# Mutating a nanobody against a DUF3606 domain protein

The starting design was a 125-residue nanobody that sat against a helix and the preceding loop of its target, a DUF3606 domain-containing protein from Burkholderiales. All structures and outcomes here were computed from predicted interfaces, not measured.

Target: MVPSQNRQRSARQERIDISYDYAVCAWARHFNVSEKRVKEAVAAVGDDADRVREHLGRERKSDRPSAN

Starting nanobody: QVQLVESGGGSVQAGGSLRLSCAASGSTFSIYAFGWFRQAPGKEREGVAALDRSSGATYYANSVKGRFTVSLDNAKNTVYLQMNSLKPEDTALYYCAASKSFEPPGNIQRWFDYWGQGTQVTVSA

This is the structural model for those sequences.
């Protein structure tokens, strides 16, 4: 019915639509963080999924984990 | 295989209400979630509402919260979108969608495996 319009988008230009709760839920599961953290990340670095992923990695601060 | 058929579209004046229906048939036990999307002329398709079938959790775009309600009749395998307080900006072709699993997105449109043909909603000022 509606094929993918842009192969580049599926590769890297993903945008996180925080105005749509289902998208926030799906991205939170994708990143394995809370929905609140997804919204905070978008507020900090914009809606580009790669930038959000990078930001969440830095903010993780570690705690922990030490090992793995 | 799942088929989705929307109905209930039409024309109303601003402030009015419509209820869209989406009847699902086929291998419907495999459906994890339903979604409603819309596309206005000249704009990209956008998510409007979604419903997780197992938990009943509902999700909405900010532009429709408080005005639209998604619900499901499991016995009929029919999902509904009740649209109240309609505005001209709600004018669009509305699509029902269903997904077999909650998969991480590469593209939000690919989160849903099955799509209906769409039903037109027109809201005049």
């Amino acid at each position: 019915m509606v094929p993918s319009q842009n192969r580049q988008r599926s590769a890297r230009q993903e945008r996180i639509d925080i105005s749509y709760d289902y998208a926030v839920c799906a991205w939170a599961r994708h990143f394995n963080v809370s929905e609140k953290r997804v919204k905070e990340a978008v507020a900090a670095v914009g809606d580009d999924a790669d930038r959000v992923r990078e930001h969440l990695g830095r903010e993780r601060k570690s705690d922990r984990p030490s090992a793995n | 295989q799942v088929q989705l058929v929307e109905s209930g579209g039409g024309s109303v004046q601003a402030g009015g209400s419509l209820r869209l229906s989406c009847a699902a048939s086929g291998s419907t036990f495999s459906i994890y979630a339903f979604g409603w999307f819309r596309q206005a002329p000249g704009k990209e398709r956008e998510g409007v509402a979604a419903l997780d079938r197992s938990s009943g959790a509902t999700y909405y775009a900010n532009s429709v919260k408080g005005r639209f309600t998604v619900s499901l009749d499991n016995a009929k395998n029919t999902v509904y979108l009740q649209m109240n307080s309609l505005k001209p900006e709600d004018t669009a072709l509305y699509y029902c969608a269903a997904s077999k699993s909650f998969e991480p997105p590469g593209n939000i449109q690919r989160w849903f495996d099955y799509w209906g043909q769409g039903t037109q909603v027109t809201v005049s000022a």

Residues are numbered sequentially along each chain, not by an antibody scheme. The nanobody surrounded target Tyr22 with Ala50 and Tyr59 from CDR2 and Phe102, Trp111 and Phe112 from CDR3. In CDR1, Tyr32 hydrogen-bonded to target Arg29. The framework held target Ser19, Tyr20 and Asp21 through backbone hydrogen bonds, and its Lys65 formed a salt bridge with that aspartate.

Each mutant was made from, and compared with, the best design so far, called the baseline.

Mutant 1. Pro104Ser, Pro105Phe and Asn107Tyr, all in CDR3, lowered predicted affinity. Pro104 had rested against target His30, while the other two made little or no contact. The mutant could not be placed reliably on the target, perhaps because removing two rigid prolines loosened the loop.

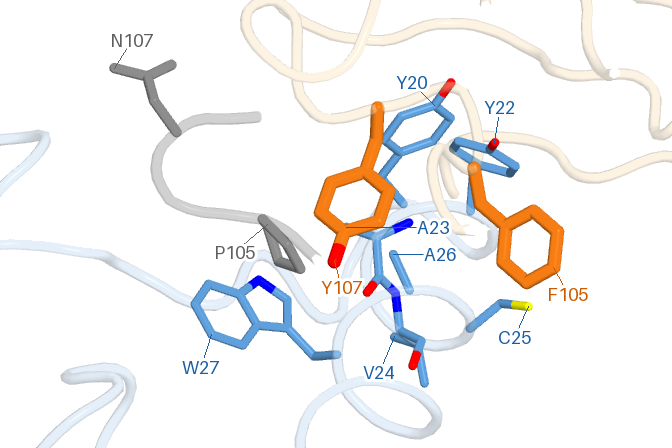
Asn107Tyr and Pro105Phe overlaid on the baseline pose near target Tyr20 through Trp27, with old side chains gray, new ones orange and target residues blue. Only one of the repeated predictions is pictured each time, with dashes for its possible hydrogen bonds; only those that persist from model to model count as bonds in the text.

Mutant 2. With Tyr59Ile in CDR2 and Pro105Trp and Gly106Asn in CDR3, the design was predicted to bind worse. Tyr59 had lain across target Asp21, Tyr22 and Cys25, a surface that branched isoleucine may cover less well than a flat ring. No dependable pose emerged to check this.

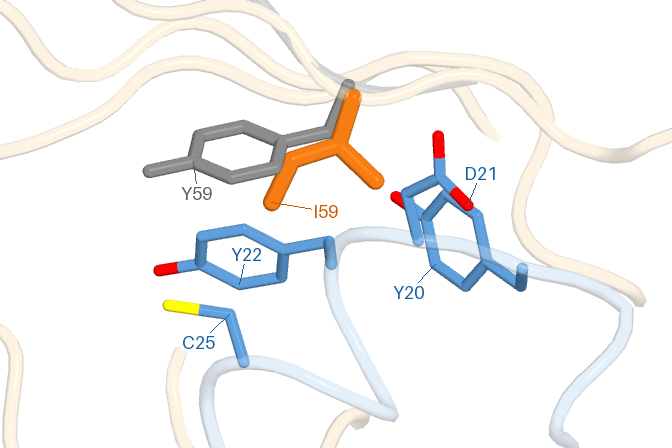
Tyr59Ile overlaid on the baseline pose beside target Asp21, Tyr22 and Cys25.

Mutant 3. Ala50Val in CDR2 with Ile108Val in CDR3 underperformed in silico. Ala50 had touched target Tyr22, and Ile108 target Tyr20 and Ala23. The new placement was uncertain, but valine may have crowded the first site or underfilled the second.

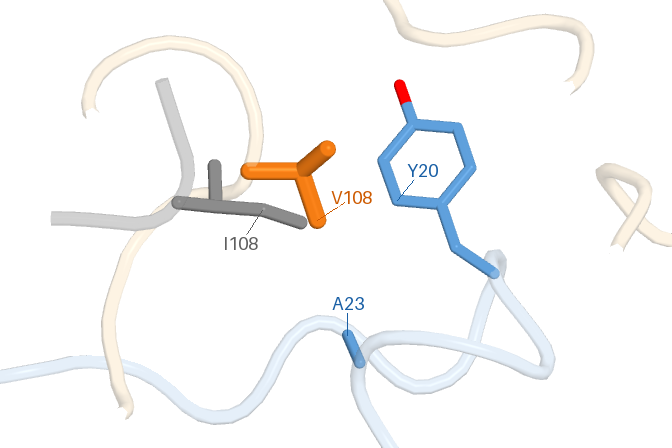
Ile108Val beside target Tyr20 and Ala23.

Mutant 4. Asp52Glu in CDR2, with Glu103Trp and Trp111Leu in CDR3, raised predicted affinity and became the baseline. The longer Glu52 just reached target Arg29, a plausible charge match, while Trp103 found no steady partner. Leu111 kept tryptophan's contacts with target Tyr22 and Ala26 but gave up Ala23 and Trp27. Nanobody Pro105 settled onto target Ala26, and nanobody Pro104 left target His30. These mixed changes did not clearly explain the gain.

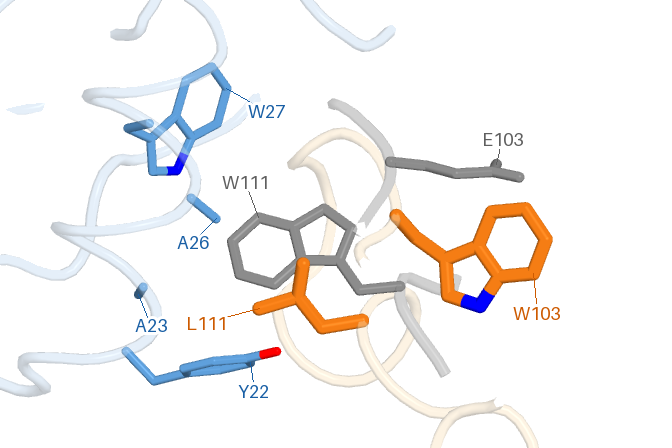
Trp111Leu and Glu103Trp with target Tyr22, Ala23, Ala26 and Trp27.

Mutant 5. Arg53Pro, alone in CDR2, outperformed the baseline in silico and was carried forward. Neither side chain made steady contact, but neighboring Glu52 now hydrogen-bonded to target Tyr22 and formed a salt bridge with target Arg29. Nanobody Ala33 also met Tyr22, and nanobody Arg110 paired with target Glu14, although Phe102 in CDR3 lost target Tyr22 and Cys25. Proline restricts the backbone, so it may have helped by positioning its neighbors.

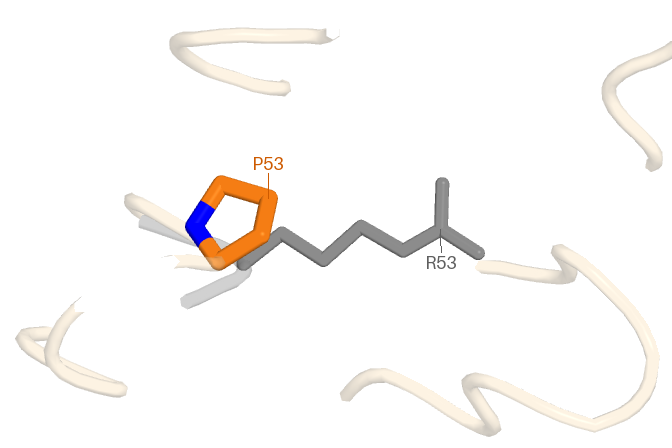
Arg53Pro, with no target residue near enough to be drawn.

Mutant 6. Predicted affinity was much lower with Glu52Asp in CDR2 and Lys100Arg and Trp103Glu in CDR3. Asp52 lost the bonds to target Tyr22 and Arg29, and nanobody Leu111 also slipped off Tyr22. The two mutated CDR3 positions had no steady contacts before or after. Aspartate carries the same charge as glutamate but is one carbon shorter, suggesting that reach mattered.

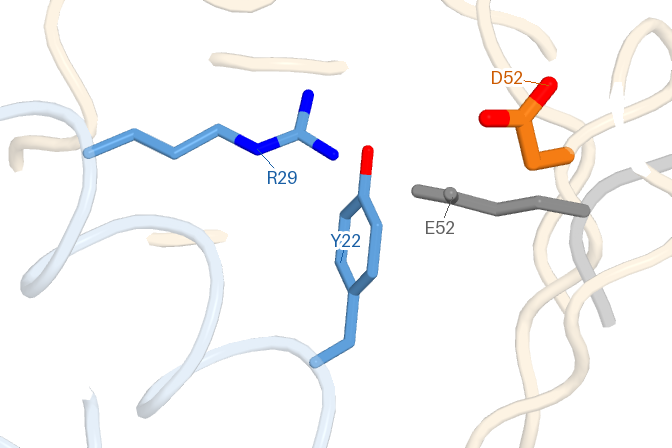
Glu52Asp beside target Tyr22 and Arg29.

Mutant 7. The mutant carrying Tyr32Lys in CDR1 and Phe102Arg in CDR3 was predicted to bind far worse. Tyr32's hydrogen bond to target Arg29 disappeared. Where Phe102 had packed against target Ala26 and Arg29, Arg102 put one positive charge beside another, probably causing repulsion. A new contact between nanobody Trp103 and target Arg29 did not compensate.

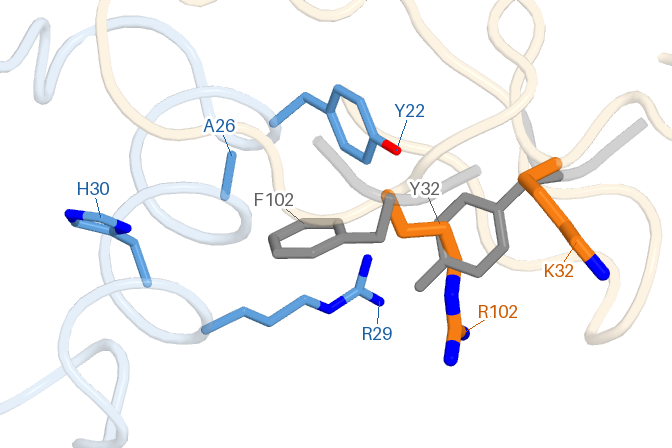
Phe102Arg and Tyr32Lys with target Tyr22, Ala26, Arg29 and His30.

Mutant 8. Phe112Asn in CDR3 sharply lowered predicted affinity on its own. The phenylalanine had leaned against target Tyr22, and with a small polar amide in its place, no reliable pose was found. That hydrophobic contact was probably an anchor.

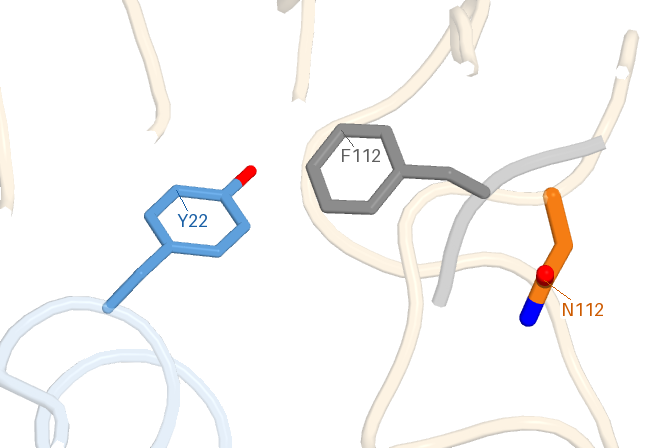
Phe112Asn beside target Tyr22.

Mutant 9. The single CDR2 mutation Tyr59Ser underperformed badly in silico. Serine kept a hydroxyl but lacked the ring that had covered target Asp21, Tyr22 and Cys25. The complex could no longer be modelled with confidence, which suggested that the ring's breadth and reach were important.

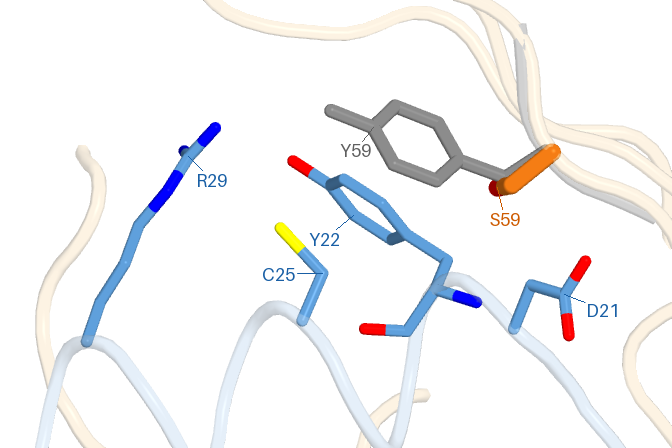
Tyr59Ser overlaid on the baseline pose near target Asp21, Tyr22, Cys25 and Arg29.

Mutant 10. Combining Glu52Ile in CDR2 with Gly106Trp in CDR3 gave much lower predicted affinity. Trp106 spread over target Glu14, Trp27 and His30, where glycine had only grazed the first two. However, nonpolar Ile52 could not keep glutamate's bonds to target Tyr22 and Arg29. Nanobody Ala33 also lost Tyr22, and nanobody Arg110 lost target Glu14. The added packing apparently could not repay these losses.

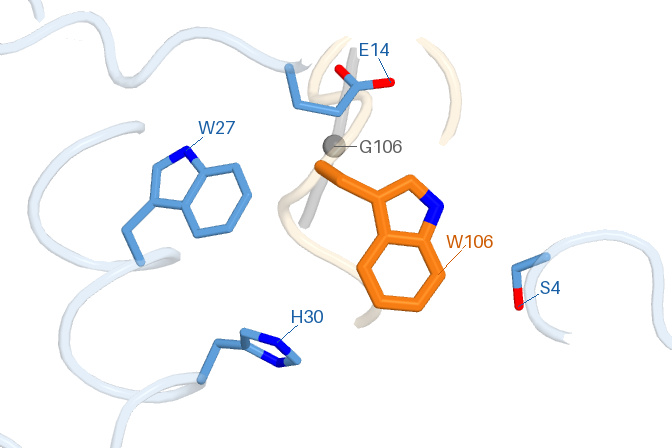
Gly106Trp near target Glu14, Trp27 and His30, with the baseline overlaid on the new pose.

Mutant 11. With Tyr32Leu, Glu52Thr and Phe102Asn, one in each CDR, the nanobody was predicted to bind worse. All three old residues had engaged target Arg29, and none of their replacements made steady contact. Nanobody Ala33 and Pro105 lost their packing too. A new backbone hydrogen bond from nanobody Pro104 to target His30 may have softened the drop.

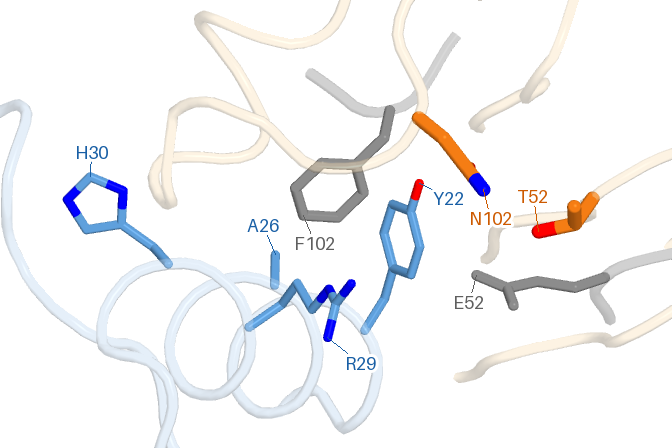
Phe102Asn and Glu52Thr with target Tyr22, Ala26, Arg29 and His30.

Mutant 12. Ala50Phe and Tyr59Ile in CDR2, plus Pro105Trp in CDR3, underperformed by a wide margin in silico. Large rings replaced compact residues that had touched target Tyr22 and Ala26, while Tyr59's ring was removed. Crowding and lost packing were both plausible causes, but the pose was too uncertain to tell.

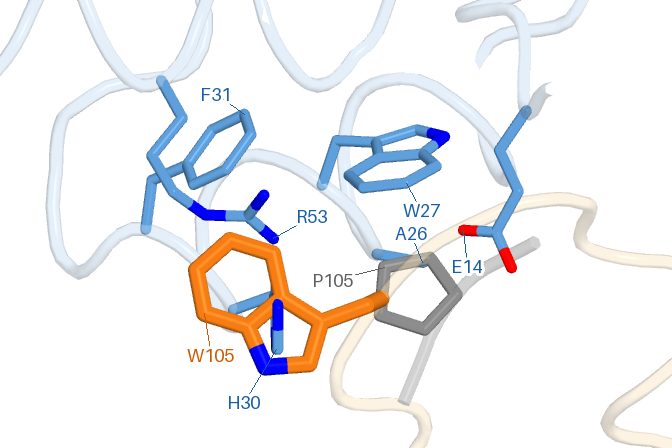
Pro105Trp overlaid on the baseline pose near target Ala26, Trp27, His30 and Phe31.

Mutant 13. Predicted affinity fell steeply with Glu52Tyr and Tyr59Phe in CDR2 and Phe112Leu in CDR3. All three positions had contacted target Tyr22, and the first mutation also removed the charge that paired with target Arg29. Without a trustworthy pose, their separate effects remained unclear.

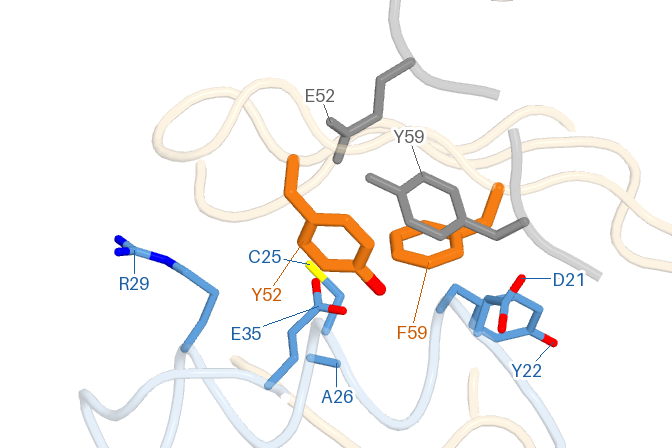
Tyr59Phe and Glu52Tyr near target Asp21, Tyr22, Cys25 and Arg29.

Mutant 14. Ala50Ser in CDR2, joined by Phe102His and Gly106Lys in CDR3, was predicted to bind much worse. Ala50 had packed against target Tyr22, and Phe102 against target Ala26 and Arg29, so more polar replacements may have suited these surfaces poorly. Lysine also added bulk where glycine had skimmed target Glu14 and Trp27. No convincing placement emerged.

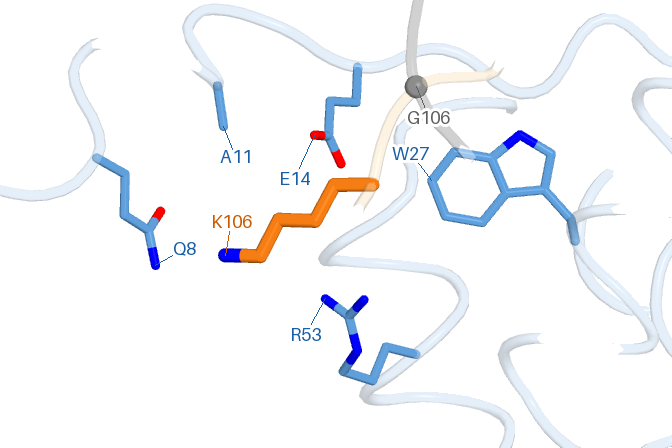
Gly106Lys near target Ala11, Glu14 and Trp27.

Mutant 15. Ala50Phe in CDR2 and Pro105Lys in CDR3 left predicted affinity far lower. The pose was unresolved, but phenylalanine may have been too large for alanine's place beside target Tyr22. Flexible, charged lysine may likewise have been a poor substitute for proline against target Ala26.

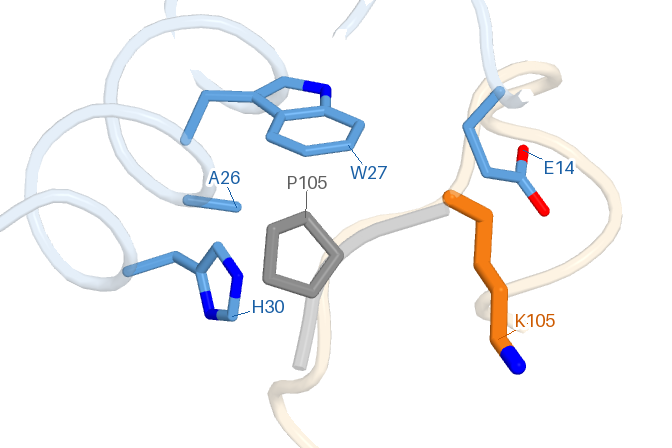
Pro105Lys with target Glu14, Ala26, Trp27 and His30.

Mutant 16. Tyr32Arg in CDR1 with Tyr59Asn in CDR2 strongly underperformed in silico. The first replaced a hydrogen-bond partner of target Arg29 with another positive charge, and the second removed the ring covering target Asp21, Tyr22 and Cys25. Either could explain why no reliable complex was predicted.

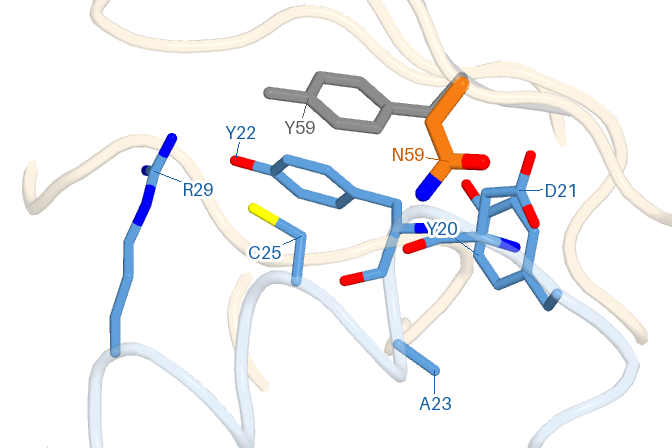
Tyr59Asn overlaid on the baseline pose near target Asp21, Tyr22, Cys25 and Arg29.

Mutant 17. With Phe102Leu and Arg110Glu, both in CDR3, the design was predicted to bind better and became the baseline. Leu102 kept the packing on target Ala26 and Arg29 and also reached Tyr22. Glu110 made no steady contact, giving up a salt bridge to target Glu14 but removing a positive charge near target Arg12. Nanobody Tyr59 and Asn107 gained hydrogen bonds to target Arg29 and the Arg15 backbone, respectively, while nanobody Pro105 and Leu111 lost target Ala26 and Tyr22. Better fit, less repulsion or both may have helped.

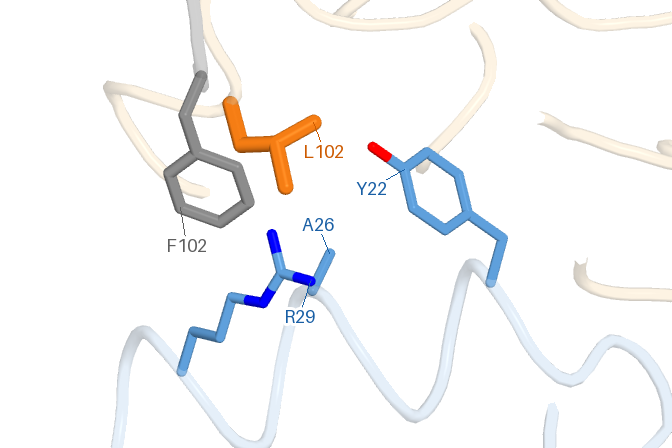
Phe102Leu beside target Tyr22, Ala26 and Arg29, with the previous baseline overlaid on the new pose.

Mutant 17 was the best design overall, with predicted affinity far higher than at the start and a confidently modelled interface. It carried Asp52Glu, Arg53Pro, Phe102Leu, Glu103Trp, Arg110Glu and Trp111Leu.

Final nanobody: QVQLVESGGGSVQAGGSLRLSCAASGSTFSIYAFGWFRQAPGKEREGVAALEPSSGATYYANSVKGRFTVSLDNAKNTVYLQMNSLKPEDTALYYCAASKSLWPPGNIQELFDYWGQGTQVTVSA

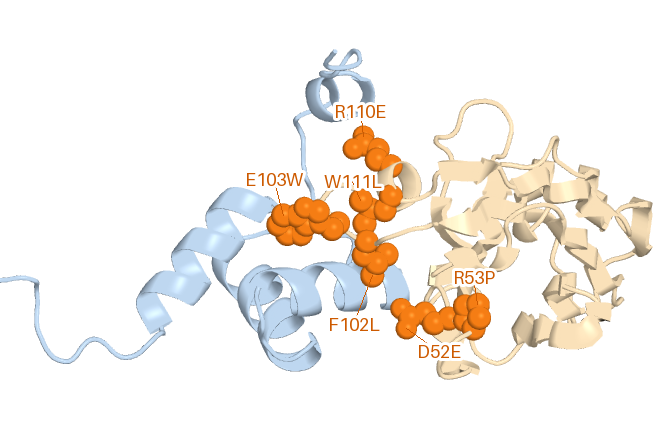
The final complex, with the target pale blue, the nanobody pale orange and side chains that differ from the start as orange spheres.

The predictions favored a binder that enclosed target Tyr22 and supplied partners for target Arg29, while its framework held target Ser19 to Asp21. On the nanobody, single mutations gave the clearest support for aromatic Tyr59 and Phe112, and for proline at 53, just outside the contact surface. Combined mutations pointed, less directly, to a small alanine at 50, a long acidic glutamate at 52, a hydrogen-bonding tyrosine at 32, a hydrophobic residue such as leucine at 102, and proline at 105. The predictions disfavored small polar residues at 59 or 112, extra bulk at 50, a shorter or uncharged side chain at 52, and positive charge facing target Arg29.